# Tuning a nanobody against a YgiT-type zinc finger protein

The target, a YgiT-type zinc finger protein from Chloroflexota: MICIVCREAYTTQSLTSIQFERDEFRAMVKKIPAQVCPACGESYLEEGIAEELLKRVQDIMAEGEMDVVLEYR

The starting binder, a 123-residue nanobody: QVQLVESGGGLVQAGGSLRLSCAASESIFNFFAMGWFRQAPGPEREFVATIRTYNGKTYYRNSVKGRFTISRDNAKNTVYLQMNNMKPEDTAVYYCAAGYRLNLLEEDRAKYWGQGTQVTVSS

Predicted complex (target, then binder):
Amino acid sequence: MICIVCREAYTTQSLTSIQFERDEFRAMVKKIPAQVCPACGESYLEEGIAEELLKRVQDIMAEGEMDVVLEYR
Amino acid sequence: QVQLVESGGGLVQAGGSLRLSCAASESIFNFFAMGWFRQAPGPEREFVATIRTYNGKTYYRNSVKGRFTISRDNAKNTVYLQMNNMKPEDTAVYYCAAGYRLNLLEEDRAKYWGQGTQVTVSS
Repeated sequence: MICIVCREAYTTQSLTSIQFERDEFRAMVKKIPAQVCPACGESYLEEGIAEELLKRVQDIMAEGEMDVVLEYR
Repeated sequence: QVQLVESGGGLVQAGGSLRLSCAASESIFNFFAMGWFRQAPGPEREFVATIRTYNGKTYYRNSVKGRFTISRDNAKNTVYLQMNNMKPEDTAVYYCAAGYRLNLLEEDRAKYWGQGTQVTVSS
């Protein structure tokens, strides 16, 4: 797809990392399948992946972990 | 059943200010992004401003940069749009939006919508 942020390039299938921050909670999730813009670096997730990721992060936060690094897989 | 409820719309003179609020029925951290769109007479809602919930990064339509500010209150599950130095072309129905796309910059990327609140800027 053409990048909707910069409109300078087509996105390519790759892996991305997303950091989540809420109060004292910090999580880095690595190796997330995404379309990534090679010009500006914006990432685009499929909706199903995004929903699963949010649920996973919420579960980790509910268990009381405060500083976590994990891979999506 | 996610609900988004806008408030703060009304009539304002050109050069004036308004602050819109959007209260979500659940934690804003259940979404990747929340934001504001607007619809003047015409077929499409246009992007105004969006904020990523987990890192606070913001994006603005070019025509509102420097005049509008999106912000959030995590404890109240509320997103705000502060609109300063308003112009007649800002007249529209303003809609709150939320979703699971990181880049909530186009109408078709929103999952949930509010009912809309009318904003009218008189000259």

The target site combines a helical face (A50, E51, L54, V57, Q58, M61), strands (I18 to R22, E42 to Y44) and loop residues I4, V5 and L45. Numbering is sequential along each chain, without an antibody scheme. All structures and binding outcomes here are computed, not measured.

Mutations always belong to the binder. Each variant is built on, and compared with, the baseline: the best design so far.

## 1. S27G/F32I

In CDR1, S27 grazes the target's R22, while F32 rests against its F20, A50, L53 and L54. Introducing S27G/F32I sharply decreases predicted affinity, so the baseline stays.

The variant has no reliable docked position. Glycine may loosen the loop, or β-branched isoleucine may fit the hydrophobic patch poorly.

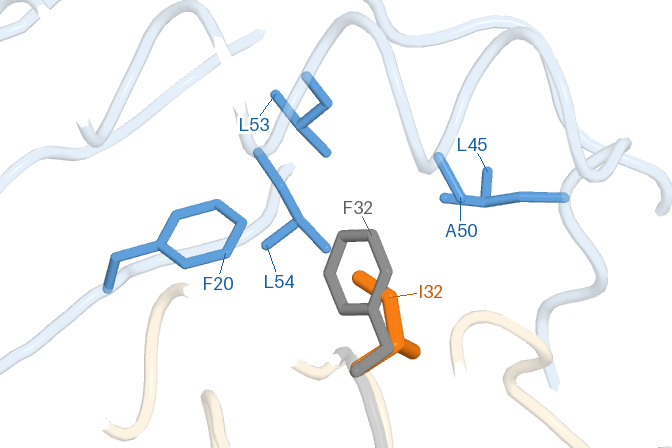
F32I near target F20, A50, L53 and L54, with the old side chain gray, the new one orange and target residues blue. These views use one predicted model apiece and draw its polar contacts as dashes; the description keeps to bonds found in a majority of the models.

## 2. Y59S/L105Y

Y59 in CDR2 and L105 in CDR3 both touch target V5, and Y59 hydrogen-bonds to target E42. If both mutations are applied, binding is expected to go down, and they are dropped.

Y105 still meets V5, but S59 makes no lasting contact, and binder N103 leaves target Y44. Serine is probably too short to replace tyrosine here.

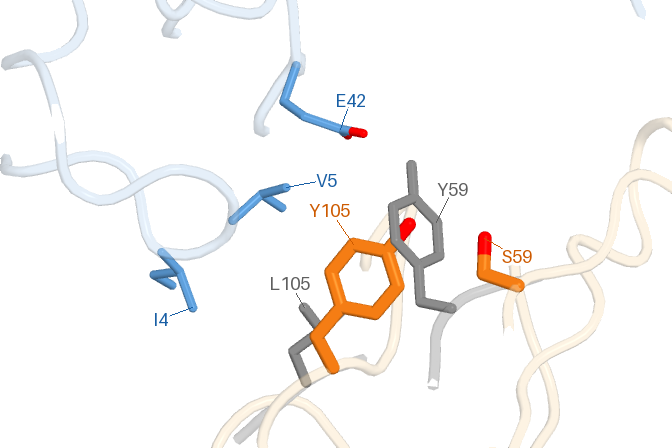
Y59S/L105Y beside target I4, V5 and E42.

## 3. R52Y/Y54F

In CDR2, R52 forms a salt bridge with target E42. Y54 lies against target F20 and L54 and makes a backbone hydrogen bond with E21. In this variant, the modelled bond with the target is weaker, so the baseline holds.

F54 keeps the backbone bond and trades L54 for I18. Y52 offers E42 only a neutral hydrogen bond, and the lost charge pairing may contribute.

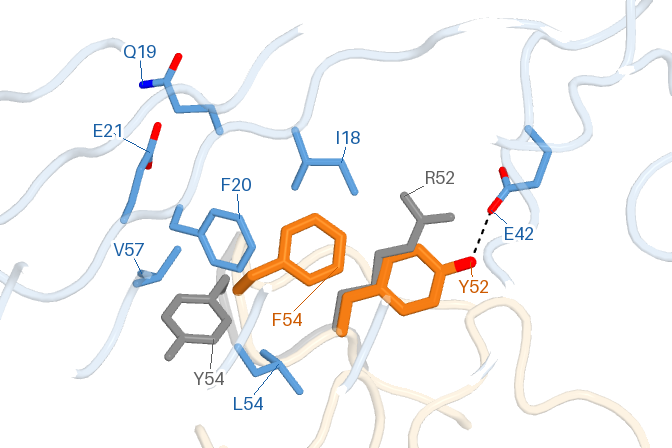
R52Y/Y54F among target I18, F20, E21, E42 and L54.

## 4. F32M/Y54R/Y59L/L102R

The aromatics F32, Y54 and Y59 cover target residues including F20, L54 and V5, while L102 in CDR3 contacts I18, S43 and L45. Next to the baseline, the variant is predicted to bind far worse and is discarded.

Its placement is uncertain. Putting charged arginines against largely nonpolar surface is one plausible cause.

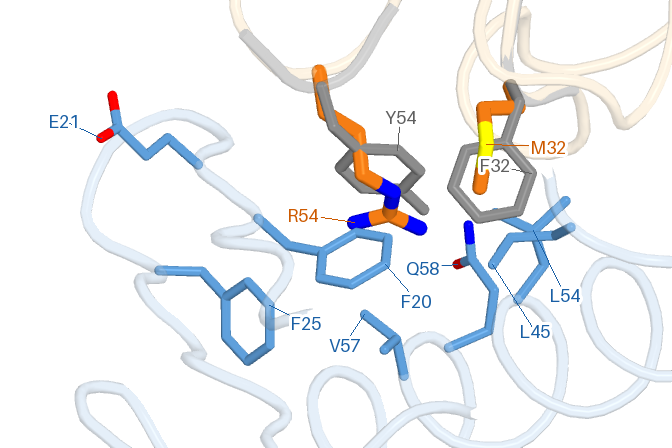
F32M and Y54R overlaid on the baseline pose, near target F20, E21 and L54.

## 5. F32L/Y54T

F32 and Y54 both contact target F20 and L54. Computed affinity following F32L/Y54T turns out much higher, making this the baseline.

L32 touches A50 and L54. T54 touches I18 and F20 and retains the backbone bond to E21, while binder K57 gains a salt bridge with E42. Smaller side chains may let the loops settle more comfortably, though neither mutation is isolated.

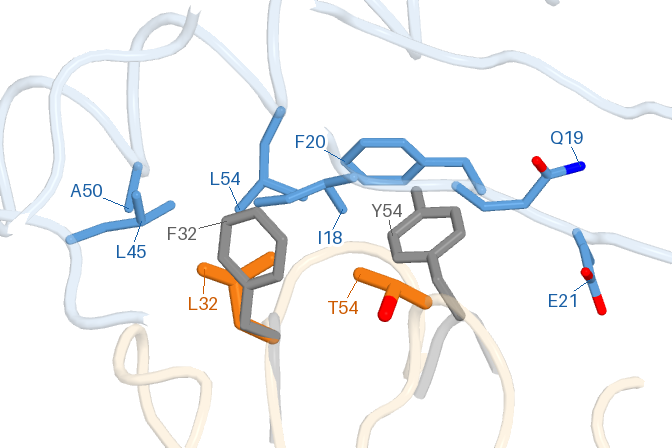
F32L/Y54T with target I18, F20, E21, A50 and L54.

## 6. F29I/Y100N

F29 in CDR1 leans on target R22, and Y100 in CDR3 on E47 and L54. Computational scoring places F29I/Y100N far below the baseline, which is retained.

I29 still reaches R22, but N100 only skims A50, E51 and L54. A small polar side chain probably covers the helix less well than a ring.

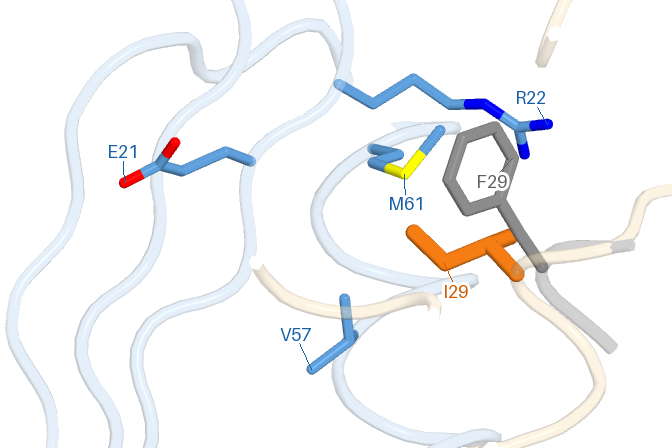
F29I near target E21, R22, V57 and M61.

## 7. L102Y

L102 sits against target I18, S43 and L45. Introducing L102Y greatly decreases predicted affinity, and it is not kept.

Y102 holds only I18, and binder K57 loses its salt bridge to E42. In this setting, the larger ring seems to disturb neighboring contacts.

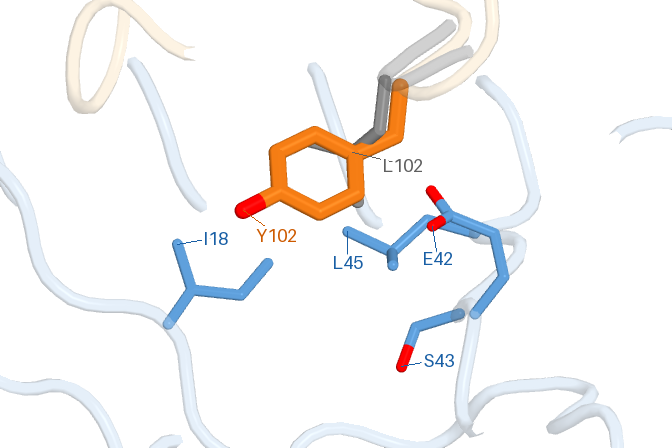
L102Y beside target I18, E42, S43 and L45.

## 8. F29V/L32F/N103E/E106S

F29 touches target R22, and L32 touches A50 and L54. In CDR3, N103 hydrogen-bonds to E42 and the S43 backbone and rests on Y44, while E106 contacts I4 and pairs with R7. With these mutations, binding is expected to fall steeply, so the baseline stands.

No dependable binding mode emerges. Repulsion between E103 and target E42 is one possible factor.

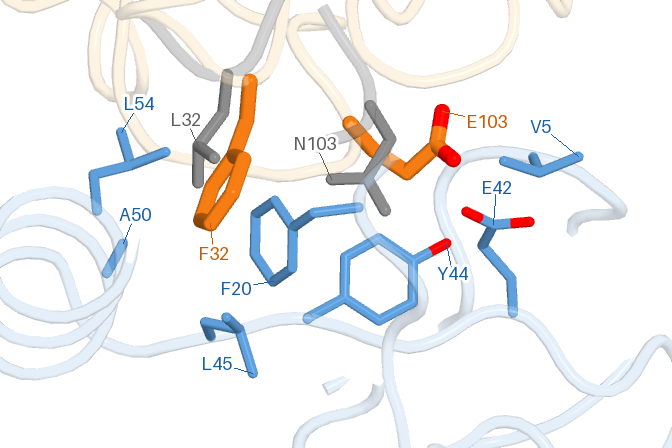
L32F and N103E near target E42, Y44, A50 and L54.

## 9. N30S

N30 in CDR1 hydrogen-bonds to target Q58. In the N30S variant, the predicted bond with the target is weaker, and asparagine stays.

S30 also bonds to Q58, but binder K57 loses its salt bridge to E42 and N103 its bond to S43. The local contacts do not explain these distant losses.

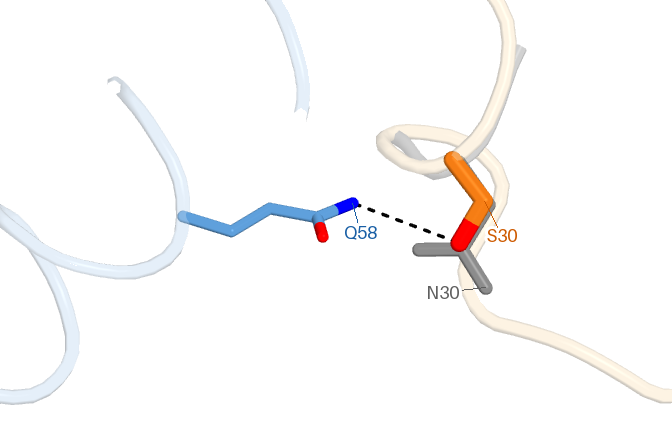
N30S next to target Q58.

## 10. F29W/F31I/L32K/R52Y

F29 meets target R22, F31 brushes L54, L32 contacts A50 and L54, and R52 pairs with E42. Next to the baseline, this variant binds far worse in the model and is set aside.

It cannot be placed with confidence. Lysine on a hydrophobic patch and the removal of R52's charge could both be costly.

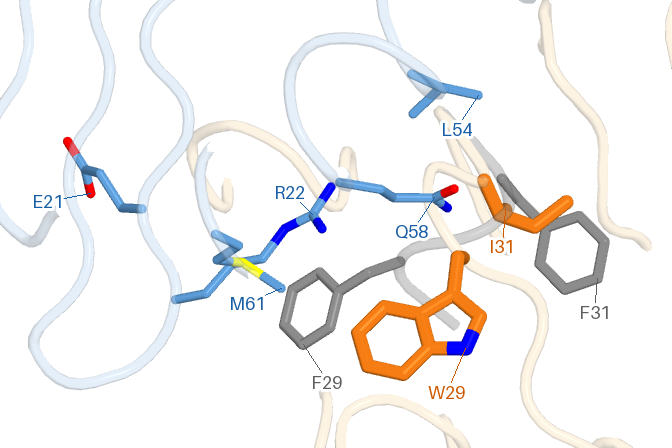
F29W and F31I overlaid on the baseline pose, near target R22, L54 and Q58.

## 11. F29L/T54Y

F29 lies along target R22, while T54 contacts I18, F20 and the E21 backbone. Predicted affinity following F29L/T54Y turns out much lower, leaving the baseline in place.

The docking is again unreliable. Since the starting design accommodates Y54, losing the F29 ring is a reasonable suspect, though unproven.

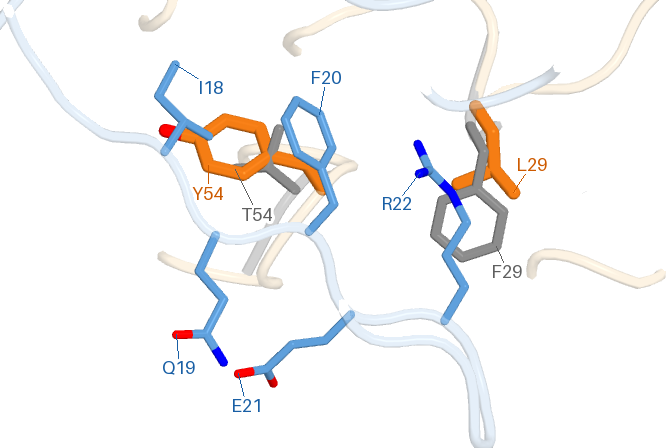
F29L/T54Y along target I18 to R22.

## 12. N55Q

N55 in CDR2 only just reaches target Q19 and E21. Scoring in the model places N55Q above the baseline, so it is carried forward.

Q55 lies against both residues and hydrogen-bonds to E21. Its extra methylene probably brings the amide within range of the strand.

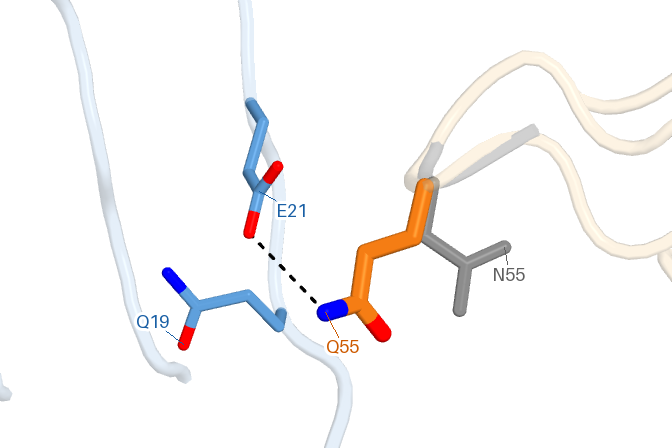
N55Q beside target Q19 and E21.

## 13. N30S

With Q55 now present, N30 still hydrogen-bonds to target Q58. Introducing N30S decreases computed affinity, and the baseline remains.

This time S30 merely grazes L54 and Q58. The lost bond may contribute, but the earlier N30S variant declined while keeping it.

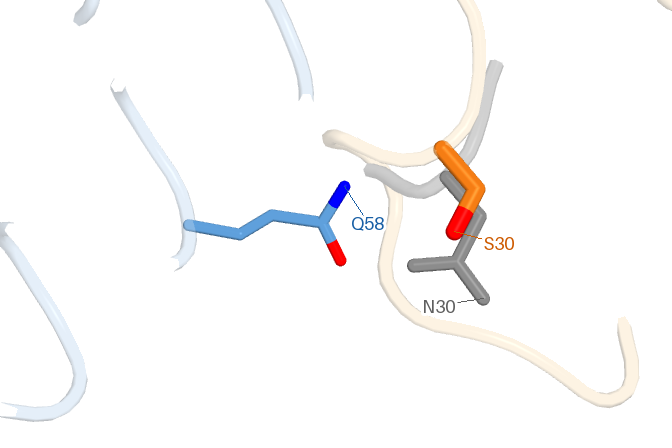
N30S and target Q58.

## 14. F29S/F31Y/Y59F/L102I

F29 contacts target R22, F31 skims L54, Y59 touches V5 and hydrogen-bonds to E42, and L102 meets I18 and L45. If these mutations are applied, binding is predicted to drop sharply, so none is kept.

No trustworthy complex results. Removing F29's ring and Y59's hydroxyl may weaken separate parts of the interface at once.

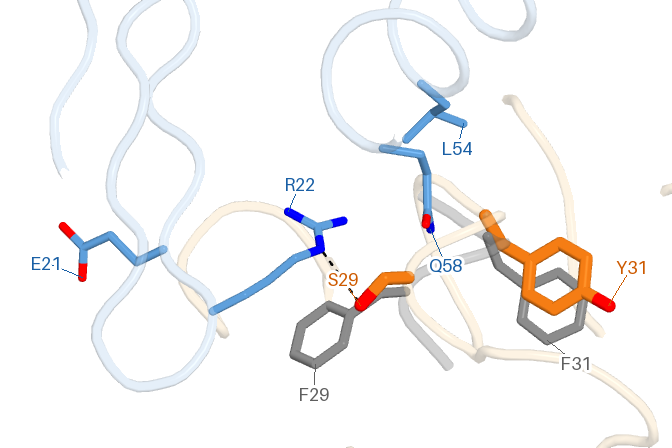
F29S and F31Y near target R22, L54 and Q58.

## 15. N30S/T54Y/R101S/L102Y

N30 hydrogen-bonds to target Q58, and R101 in CDR3 to the L45 backbone. T54 contacts I18, F20 and the E21 backbone, and L102 touches I18 and L45. In this variant, the modelled bond with the target is stronger, and it becomes the baseline.

Y54 spans F20, R22, L54 and M61 and keeps the E21 bond, while Y102 contacts I18, S43 and L45. Q55 switches to bonding with the Q19 backbone. S30 and S101 make little or no contact.

N30S and L102Y each lowered predicted affinity alone, so context matters. The smaller serines may leave room for the tyrosines, but no single mutation can be credited.

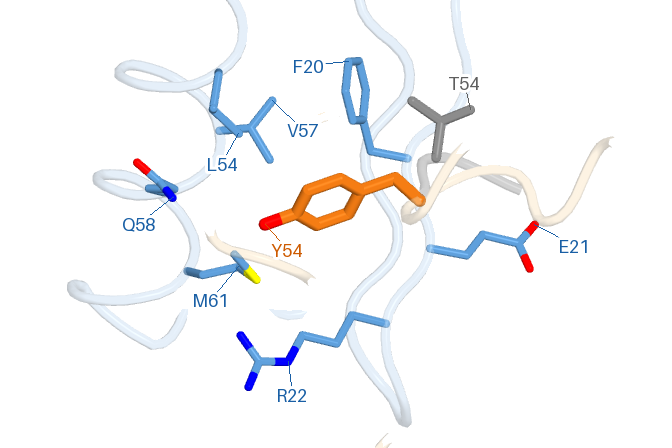
T54Y against target F20, E21, R22, L54 and M61.

## 16. Q55N/Y102G

Q55 bonds to the target's Q19 backbone, and Y102 covers I18, S43 and L45. Next to the baseline, Q55N/Y102G is predicted to bind far worse and is rejected.

Neither new residue holds a contact, the binder shifts, and Y54 leaves target R22 and L54. Glycine probably leaves a gap, while asparagine falls short of the strand.

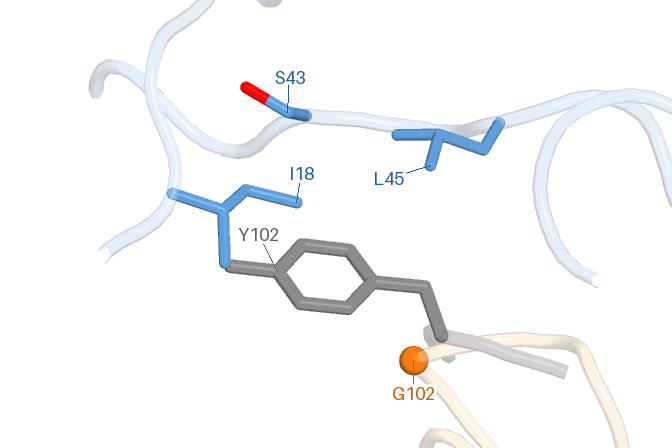
Y102G beside target I18, S43 and L45.

## What this target wants

Variant 15 is the best design, with a confidently modelled interface and far better predicted binding than the start. It carries N30S/F32L/N55Q/R101S/L102Y, with position 54 back to tyrosine.

The final sequence: QVQLVESGGGLVQAGGSLRLSCAASESIFSFLAMGWFRQAPGPEREFVATIRTYQGKTYYRNSVKGRFTISRDNAKNTVYLQMNNMKPEDTAVYYCAAGYSYNLLEEDRAKYWGQGTQVTVSS

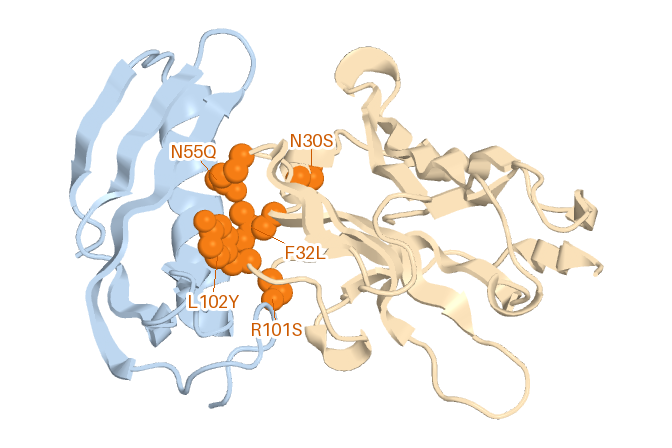
The final complex, with the target pale blue, the binder pale orange and side chains that differ from the start as orange spheres.

The predictions favor nonpolar cover from binder L32 and Y100 on the target helix around L54, and F29 against target R22. Every variant replacing F29 fares much worse, though always with other mutations present. Position 54 pairs with the E21 backbone and covers F20, as threonine or tyrosine depending on context. Position 102 favors a bulky, uncharged side chain over I18 and L45: leucine, or tyrosine alongside its accompanying mutations.

Around target E42, the models favor positive charges at binder positions 52 and 57 and hydrogen-bonding groups at 59 and 103. At 55, they prefer glutamine's reach to asparagine's.

They suggest avoiding charges on the hydrophobic patches, an acid facing E42, and tiny side chains at 59 or 102. Most of these cautions come from combined mutations, so each is best retested in the design at hand.